# Editing a nanobody against an ethanolamine utilization protein

A tyrosine on a β-strand marked the site, offering an aromatic face amid a surface rich in acidic side chains. The target was an ethanolamine utilization protein from Lachnospiraceae, and the binder was a nanobody with three variable loops, CDR1, CDR2 and CDR3. All structures and outcomes here were computed, and none was measured.

Target sequence: MKINAYNDKDLIYISLGNLDCSIENTLKILEKFKSNVVVMQIGDVKKEGELFEIIKRVSRKYWLVLLEDKLLADVIFKIDRHDLEEVLREFFKIENRSFSIQIVPDQSIWKPSTLDINTRQLMKSGMITAEIVVVVDESQVDILCCKNSYDKKQLVTYIKEQLG

Starting nanobody: QVQLQESGGGLVQAGGSLRLSCAASGSTSSINAMGWYRQAPGKEREQVAGILFEVRKRYADSVKGRFTISRDNDTVYLQMNSLKPEDTAVYYCAAGTRLIIRRERAYHYWGQGTQVTVSS

The predicted pose of the binder on its target:
Amino acid sequence: MKINAYNDKDLIYISLGNLDCSIENTLKILEKFKSNVVVMQIGDVKKEGELFEIIKRVSRKYWLVLLEDKLLADVIFKIDRHDLEEVLREFFKIENRSFSIQIVPDQSIWKPSTLDINTRQLMKSGMITAEIVVVVDESQVDILCCKNSYDKKQLVTYIKEQLG
Amino acid sequence: QVQLQESGGGLVQAGGSLRLSCAASGSTSSINAMGWYRQAPGKEREQVAGILFEVRKRYADSVKGRFTISRDNDTVYLQMNSLKPEDTAVYYCAAGTRLIIRRERAYHYWGQGTQVTVSS
């Protein structure tokens, strides 16, 4: 496993190469981040497909952004943390998977009316204190944390310990 | 809304170099990913390179080792070295609000394009 870590303005950005990208490793990365509200985003979801039915069932709330063909959507949705493993089992069935996981403070108000305000902008402004964002793009895993909350070296050490 | 403005295209001999620039303006704080696409006459548009924030880069296999993407805030660059006639195309700047760079659908904003012509 190759770990490349950067400070990028107000964020710590970590790129994991040669990771055995699995549900187990994803959950291990998230273990220290204790909040119970999870915001997820996944692209290219069929509106009338089995995956979207699962999302509707587990979500406290969801939002759709229809793509040009109107058969596919990007879906943003909130779940309780205890549903995360079930959702990941479905997402990891998708070979060309592309999704993100945000662990959000339990008391935070998150809603898609701020879709033009991405995670980086919200963390930078201090309006959302997402503890961690994990982005999965097929086999590539990227991690973002706010510099105010974590030290880059300590975070890299933590990741090595969890996945080691 | 985000507007993208490309510059730096032109005519160059094979083996030469060009540097493309693309400045984003408007509501740019929402931009996570930026990239370059190209379309040759009679061909489908293809991704040349993408960059997430200022750090994670991806290249098409056909340009690896010759092209370098970089980004400084709201401006993305494409340094193109060792140019070949096959690189002749209209090059488009793209920007998106998602945390992914590999999919064309992740890019919500597109420039008008700049012509790159590589003569033999």

Numbering runs sequentially along each chain and follows no antibody scheme. Residues belong to the nanobody unless marked as the target's.

In the starting model, Val55 and Arg56 of CDR2 rested against that tyrosine, the target's Tyr13, while arginines in CDR3 paired with acidic groups. Each step was made on the best design so far and compared with it.

## 1. Positions 98, 99 and 102

Lysine in place of Arg98, alanine in place of Leu99 and histidine in place of Arg102, all in CDR3, were predicted to diminish binding. Arg98 had formed a salt bridge with the target's Asp74, Leu99 had lain against its Val135, and Arg102 had paired with its Asp137 and Glu138. The variant could not be placed reliably, so its contacts were unknown. Alanine's smaller hydrophobic surface may have mattered, but no edit could be singled out, and all were dropped.

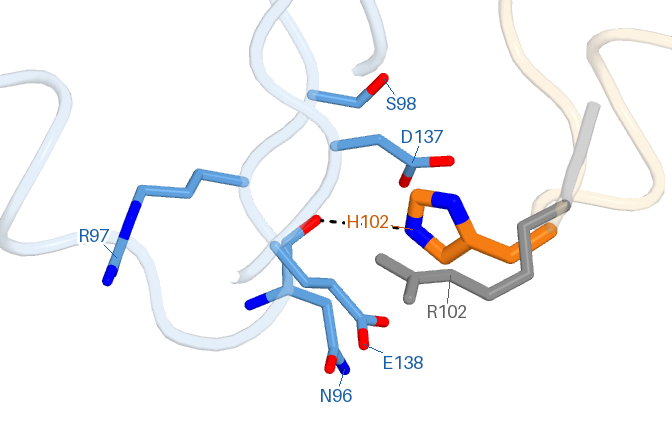
Histidine in place of Arg102 near the target's Asp137 and Glu138, with the old side chain gray, the new one orange and target residues blue. These views use one predicted model apiece and draw its polar contacts as dashes; some don't hold up in repeat predictions, and the text doesn't count them.

## 2. Positions 30, 56 and 105

With tyrosine in place of Ser30, phenylalanine in place of Arg56 and asparagine in place of Arg105, the modelled interaction got weaker. Ser30 in CDR1 had only grazed the target, but Arg56 and Arg105 had formed salt bridges with its Asp142 and Asp44, respectively. No dependable arrangement emerged for the variant, which was set aside. Removing positive charges that faced acidic partners was a plausible cause.

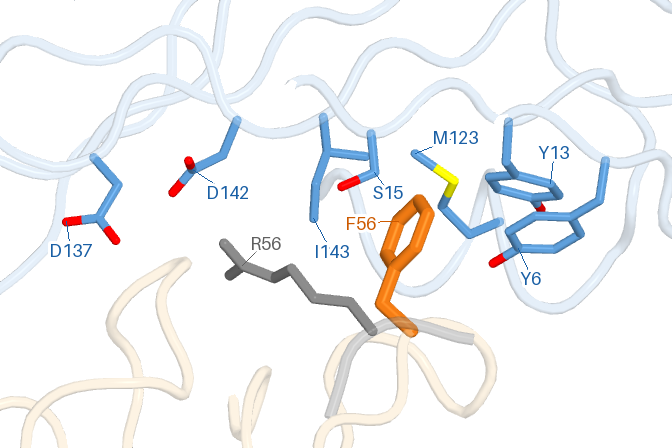
Phenylalanine in place of Arg56, beside the target's Tyr13 and Asp142.

## 3. Positions 52, 55 and 102

Asparagine in place of both Leu52 and Val55, with glutamine in place of Arg102, was predicted to diminish binding greatly. In CDR2, Val55 had nestled against the target's Tyr6 and Tyr13, and Leu52 had brushed the latter. Polar amides are costly to bury and may have suited those rings poorly. However, the variant's position was uncertain, and the charge at 102 was removed too. The starting design stood.

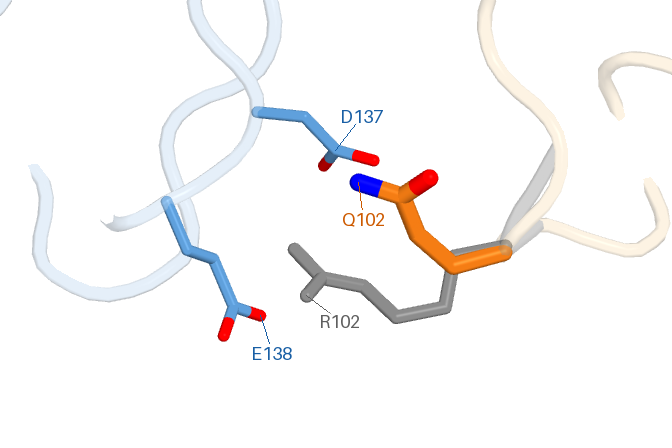
Glutamine in place of Arg102 near the target's Asp137 and Glu138, with the variant overlaid on the earlier pose.

## 4. Positions 29, 32 and 103

Aspartate in place of Ser29, serine in place of Asn32 and tyrosine in place of Arg103 left predicted binding about the same. The old residues had made only glancing contact. In CDR1, Asp29 now formed a salt bridge with the target's Lys124, while Ser32 found no lasting partner. In CDR3, Tyr103 hydrogen-bonded to the backbone of the target's Asn96. The nanobody also shifted and Arg56 came off the target's Tyr13, perhaps cancelling the gains. The edits were not kept.

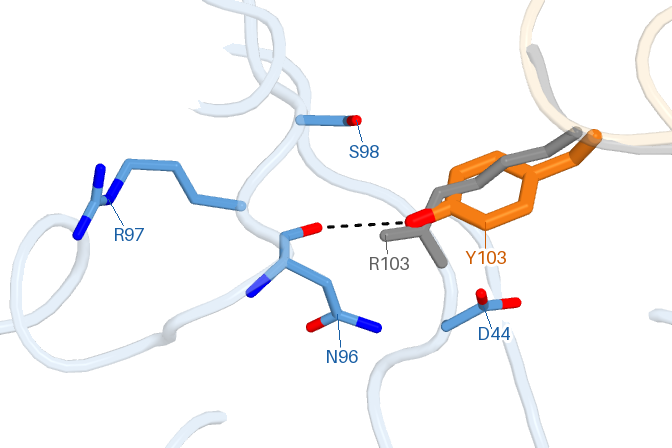
Tyrosine in place of Arg103, with the target's Asp44, Asn96 and Ser98.

## 5. Positions 53, 99 and 100

Tryptophan in place of Phe53, aspartate in place of Leu99 and leucine in place of Ile100 weakened the modelled interaction. Phe53 had leaned on the target's Arg120 and Leu144, Leu99 on its Val135, and Ile100 on its Ser98. A carboxylate would be poorly matched to valine, and tryptophan might have been too bulky, but without a trustworthy model of the complex both remained guesses. This set was discarded.

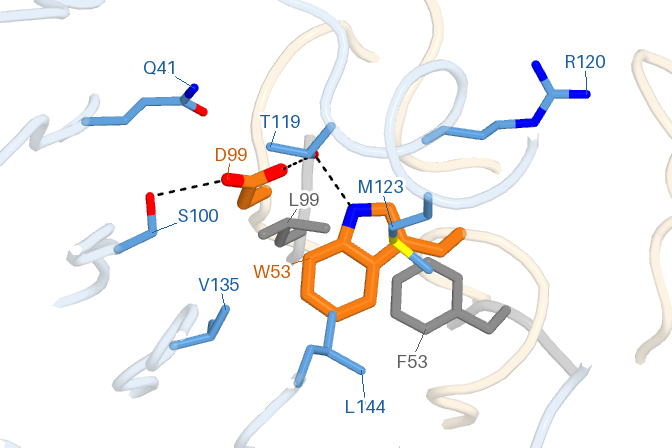
Tryptophan in place of Phe53 and aspartate in place of Leu99, near the target's Arg120, Val135 and Leu144.

## 6. Position 56

Asparagine in place of Arg56, on its own, was predicted to diminish binding. Arginine had served a double purpose, laying its long side chain against the target's Tyr13 and pairing its charge with the target's Asp142. Short, neutral asparagine probably could not fill either role, although the variant's placement was too uncertain to confirm this. Arg56 stayed.

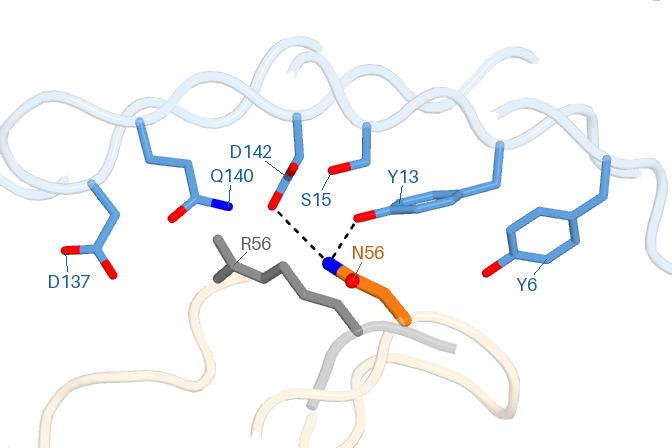
Asparagine in place of Arg56, among the target's Tyr13, Asp137 and Asp142.

## 7. Position 97

With aspartate in place of Thr97 in CDR3, the modelled interaction was essentially unchanged. Threonine had lacked a consistent partner, whereas aspartate met the target's Asn118. The nanobody moved, bringing Ile100 against the target's Phe99 and taking framework Arg71 away from the like charge of the target's Arg120. These seemingly helpful changes did not explain the flat result, and threonine was retained.

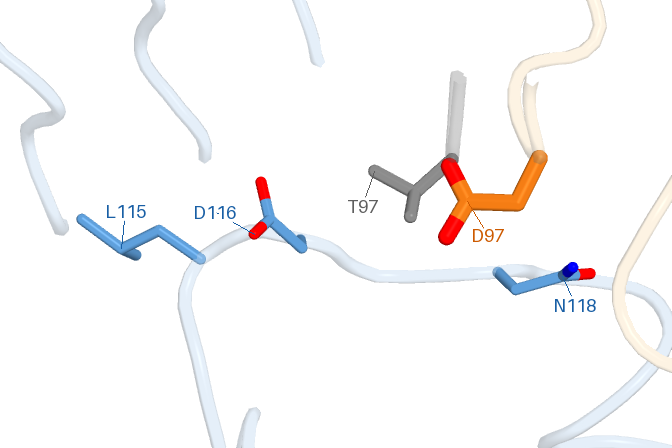
Aspartate in place of Thr97, near the target's Asp116 and Asn118.

## 8. Position 102

Serine in place of Arg102 was predicted to boost binding. Arginine's salt bridges with the target's Asp137 and Glu138 gave way to hydrogen bonds with its Ser98 and Asp137. As the nanobody resettled, the backbone at both 101 and 102 bonded to that aspartate, Arg56 came against it, and Arg58 paired with the target's Glu138. A small polar residue apparently let the loop itself approach, which may have been worth more than a charge pair at the end of a flexible side chain. This became the best design so far.

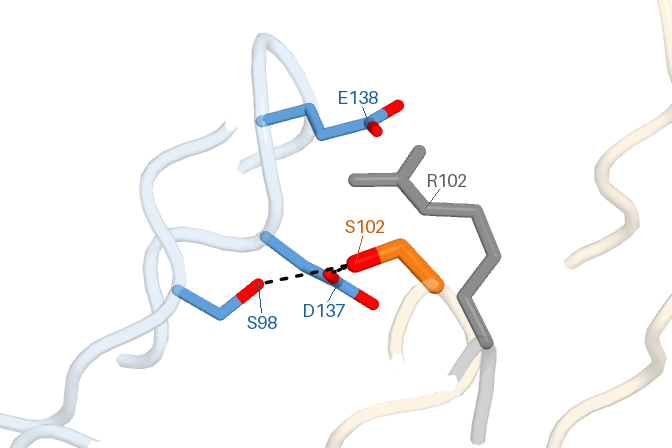
Serine in place of Arg102, with the target's Ser98, Asp137 and Glu138.

## 9. Positions 98 and 103

Leucine in place of Arg98 and threonine in place of Arg103 made the modelled interaction weaker. Arg98 had paired with the target's Asp74, and Arg103 by now had a salt bridge to its Asp44 and a hydrogen bond to its Asn96 backbone. The shorter, neutral replacements hardly reached the surface. Arg105 gained contact with the target's Asp44 and Leu72, but this seemingly did not compensate, and both arginines were kept.

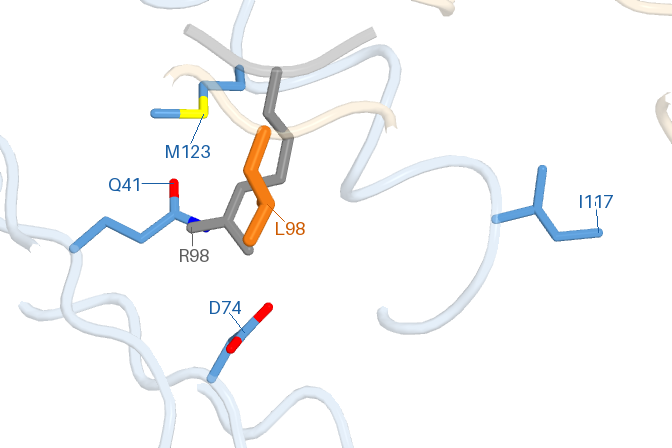
Leucine in place of Arg98, near the target's Gln41 and Asp74.

## 10. Position 30

Aspartate in place of Ser30 made little difference to predicted binding. Serine had skimmed the target's Asn118 and Gln121, while aspartate hydrogen-bonded to that asparagine and lay against the target's Arg120. The cost of stripping water from a charged group may have offset the new contacts. The best design so far kept its serine.

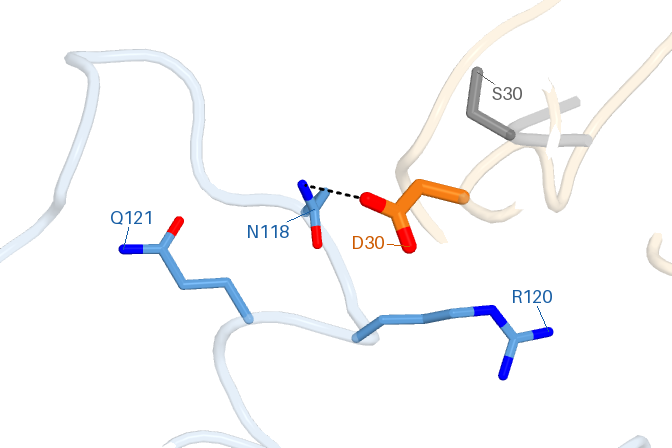
Aspartate in place of Ser30, beside the target's Asn118, Arg120 and Gln121.

## 11. Position 52

With valine in place of Leu52, the modelled interaction got stronger. Both side chains rested on the target's Tyr13, and the new contacts appeared elsewhere. The backbone of Ser30 bonded to the target's Asn118, Thr97 settled against the same residue, and Asn32 met the target's Arg120. A more compact hydrophobic side chain in CDR2 may have let the other loops sit closer. Val52 was carried forward with Ser102.

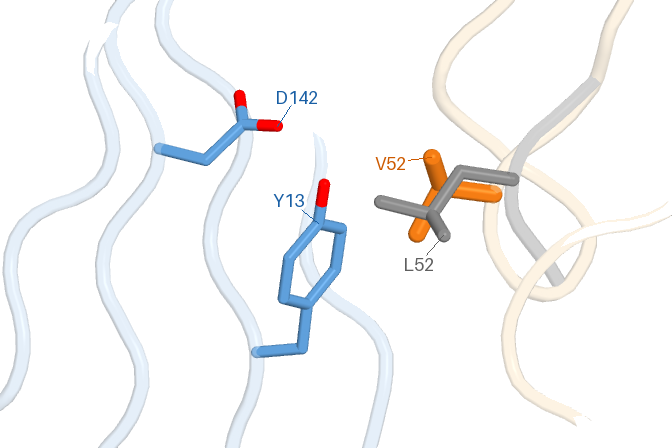
Valine in place of Leu52, with the target's Tyr13 and Asp142.

## 12. Position 102

Lysine in place of Ser102 was predicted to diminish binding. It made a salt bridge with the target's Glu138 and a hydrogen bond to its Asn96, but gave up serine's bonds to the target's Ser98 and Asp137. Like arginine before it, lysine was probably too long for a spot that rewarded close hydrogen bonding, despite its complementary charge. Serine remained.

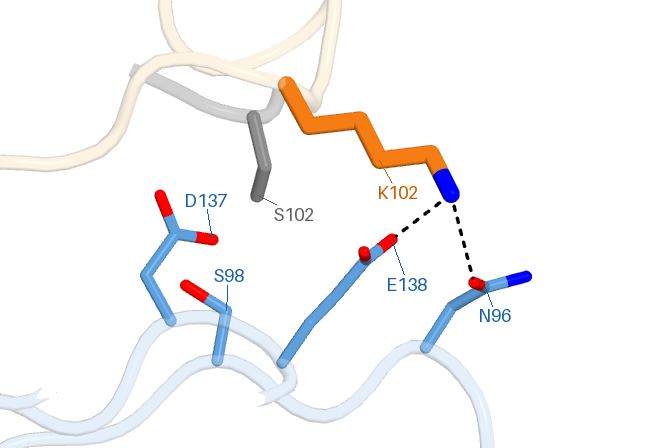
Lysine in place of Ser102, among the target's Asn96, Ser98, Asp137 and Glu138.

## 13. Position 30

Lysine in place of Ser30 left the modelled interaction about as strong as before. The backbone bond to the target's Asn118 disappeared, as did the contact between Asn32 and the target's Arg120, and lysine found no stable partner. Those CDR1 contacts therefore seemed to contribute little. The edit was not adopted.

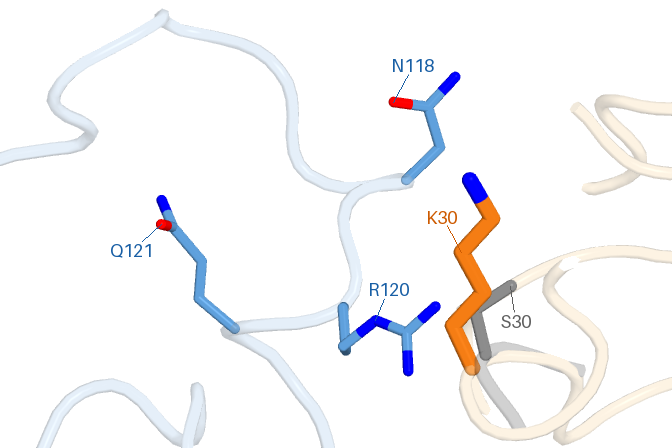
Lysine in place of Ser30, near the target's Asn118, Arg120 and Gln121.

## 14. Positions 30, 98 and 101

Tyrosine in place of Ser30, serine in place of Arg98 and histidine in place of Ile101 made the modelled interaction far weaker. Position 30 lost its backbone bond to the target's Asn118, position 98 its salt bridge to the target's Asp74, and position 101 its backbone bond to the target's Asp137. The nanobody also shifted, taking Val52 and Phe53 off the target's Tyr13. Disruption across all the loops probably explained the size of the drop, though no single edit could be blamed. All were rejected.

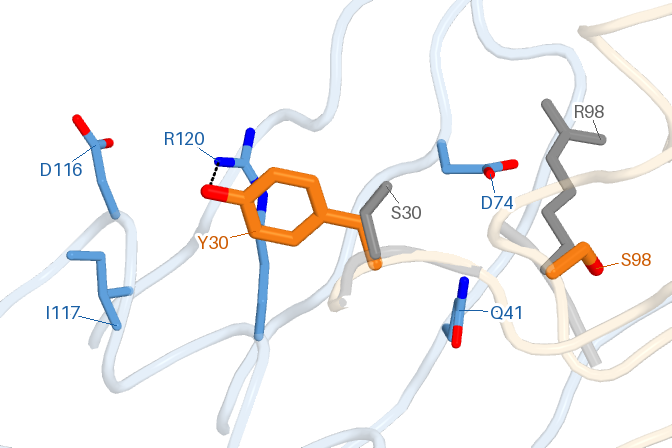
Tyrosine in place of Ser30 and serine in place of Arg98 near the target's Gln41, Asp74 and Asp116, with the old binder overlaid on the new pose.

## 15. Position 98

With tyrosine in place of Arg98, predicted binding held roughly steady. The salt bridge to the target's Asp74 was exchanged for packing against its Gln41 and Ile117. Elsewhere Ile100 gained contacts, while Ser30, Arg56 and Arg103 lost some. Charge thus appeared dispensable here if the side chain was large enough to engage the surface, which leucine and serine had scarcely done. Arginine was retained.

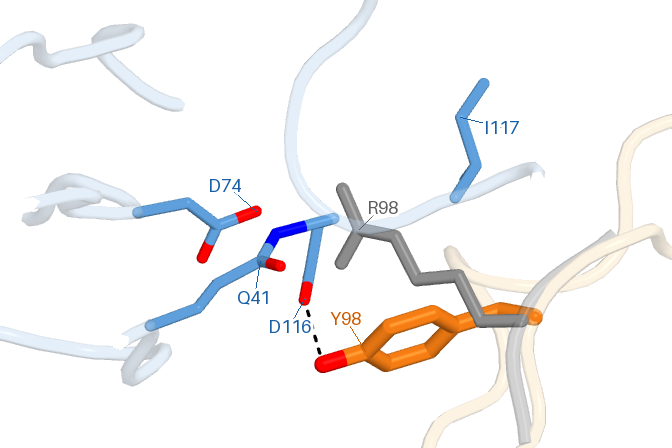
Tyrosine in place of Arg98, with the target's Gln41, Asp74 and Ile117.

## 16. Positions 58 and 108

Leucine in place of Arg58 in CDR2 and glutamine in place of His108 in CDR3 were predicted to boost binding. Their own contacts did not explain why: Leu58 gave up the salt bridge to the target's Glu138, and Gln108 merely brushed its Asp116, where histidine had made no regular contact. The benefit may have been indirect, since Arg103 took over the pairing with that glutamate and Ile100 settled on the target's Phe99 and Val135. Both edits entered the best design so far.

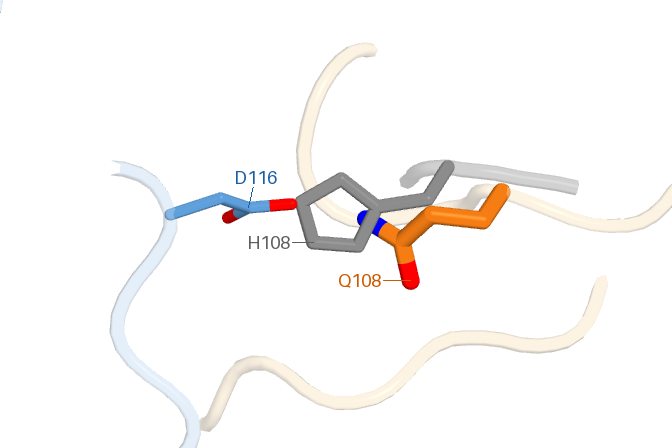
Glutamine in place of His108, near the target's Asp116.

## 17. Positions 30, 33 and 99

Aspartate in place of Ser30, proline in place of Ala33 and tyrosine in place of Leu99 strengthened the modelled interaction. Tyr99 kept leucine's contacts with the target's Tyr13 and Val135 and extended to its Thr119 and Leu144. Asp30 hydrogen-bonded to the target's Asn118 and Gln121, which serine had only grazed, and Thr97 gained bonds to the backbone of the target's Ile117 and Thr119. Pro33 had no steady partner but may have stiffened CDR1. Since Asp30 alone had been neutral in an earlier design, the larger ring or the proline plausibly helped, but their effects were not separated. All were kept.

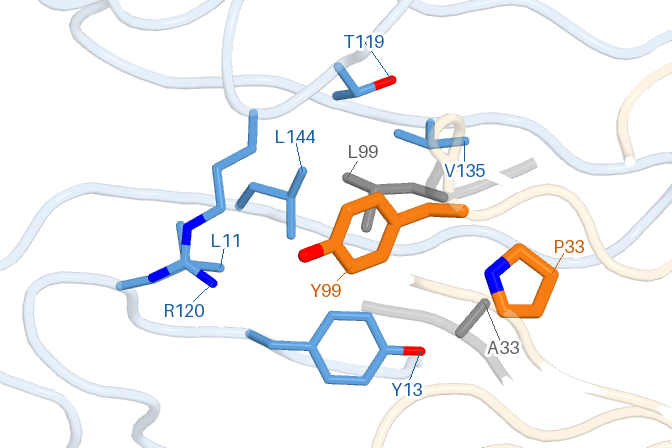
Tyrosine in place of Leu99 and proline in place of Ala33, with the target's Tyr13, Thr119, Val135 and Leu144.

## The resulting design

The best design overall came from step 17 and carried Asp30, Pro33, Val52, Leu58, Tyr99, Ser102 and Gln108. Its modelled interaction was far stronger than the starting nanobody's, and its interface was predicted with confidence.

Final nanobody: QVQLQESGGGLVQAGGSLRLSCAASGSTSDINPMGWYRQAPGKEREQVAGIVFEVRKLYADSVKGRFTISRDNDTVYLQMNSLKPEDTAVYYCAAGTRYIISRERAYQYWGQGTQVTVSS

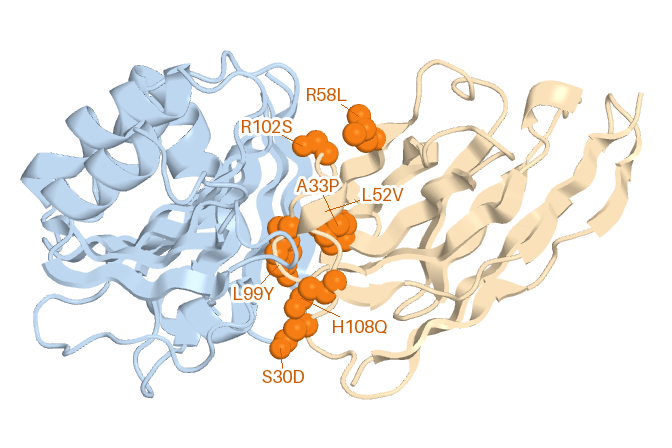
The whole final complex, with the target pale blue, the nanobody pale orange and side chains that differ from the start as orange spheres.

## What the predictions favored

The predictions favored hydrophobic and aromatic side chains around the target's Tyr13: compact valines at 52 and 55, phenylalanine at 53, and a tyrosine at 99 that also reached the target's Val135 and Leu144. They preferred a small hydrogen-bonding residue at 102, with the backbone there and at 101 engaging the target's Asp137 and Ile100 packed alongside.

Long, positive side chains suited other acidic spots. Arg56 paired with the target's Asp137 and Asp142, Arg98 with its Asp74, Arg103 with its Asp44 and Arg105 with its Asp69, although tyrosine served about as well at 98. Thr97 and Asp30 supplied hydrogen bonds around the target's Asn118, with position 30 tolerating either charge.

The clearest things to avoid were asparagine at 56 and a long, positive residue at 102. Combined edits also cautioned against polar residues at 52 and 55, small or acidic ones at 99, histidine at 101, and shorter ones at 98 and 103. Even on this acidic surface, the predictions did not reward every salt bridge, and appeared to favor close packing and backbone hydrogen bonds at least as much.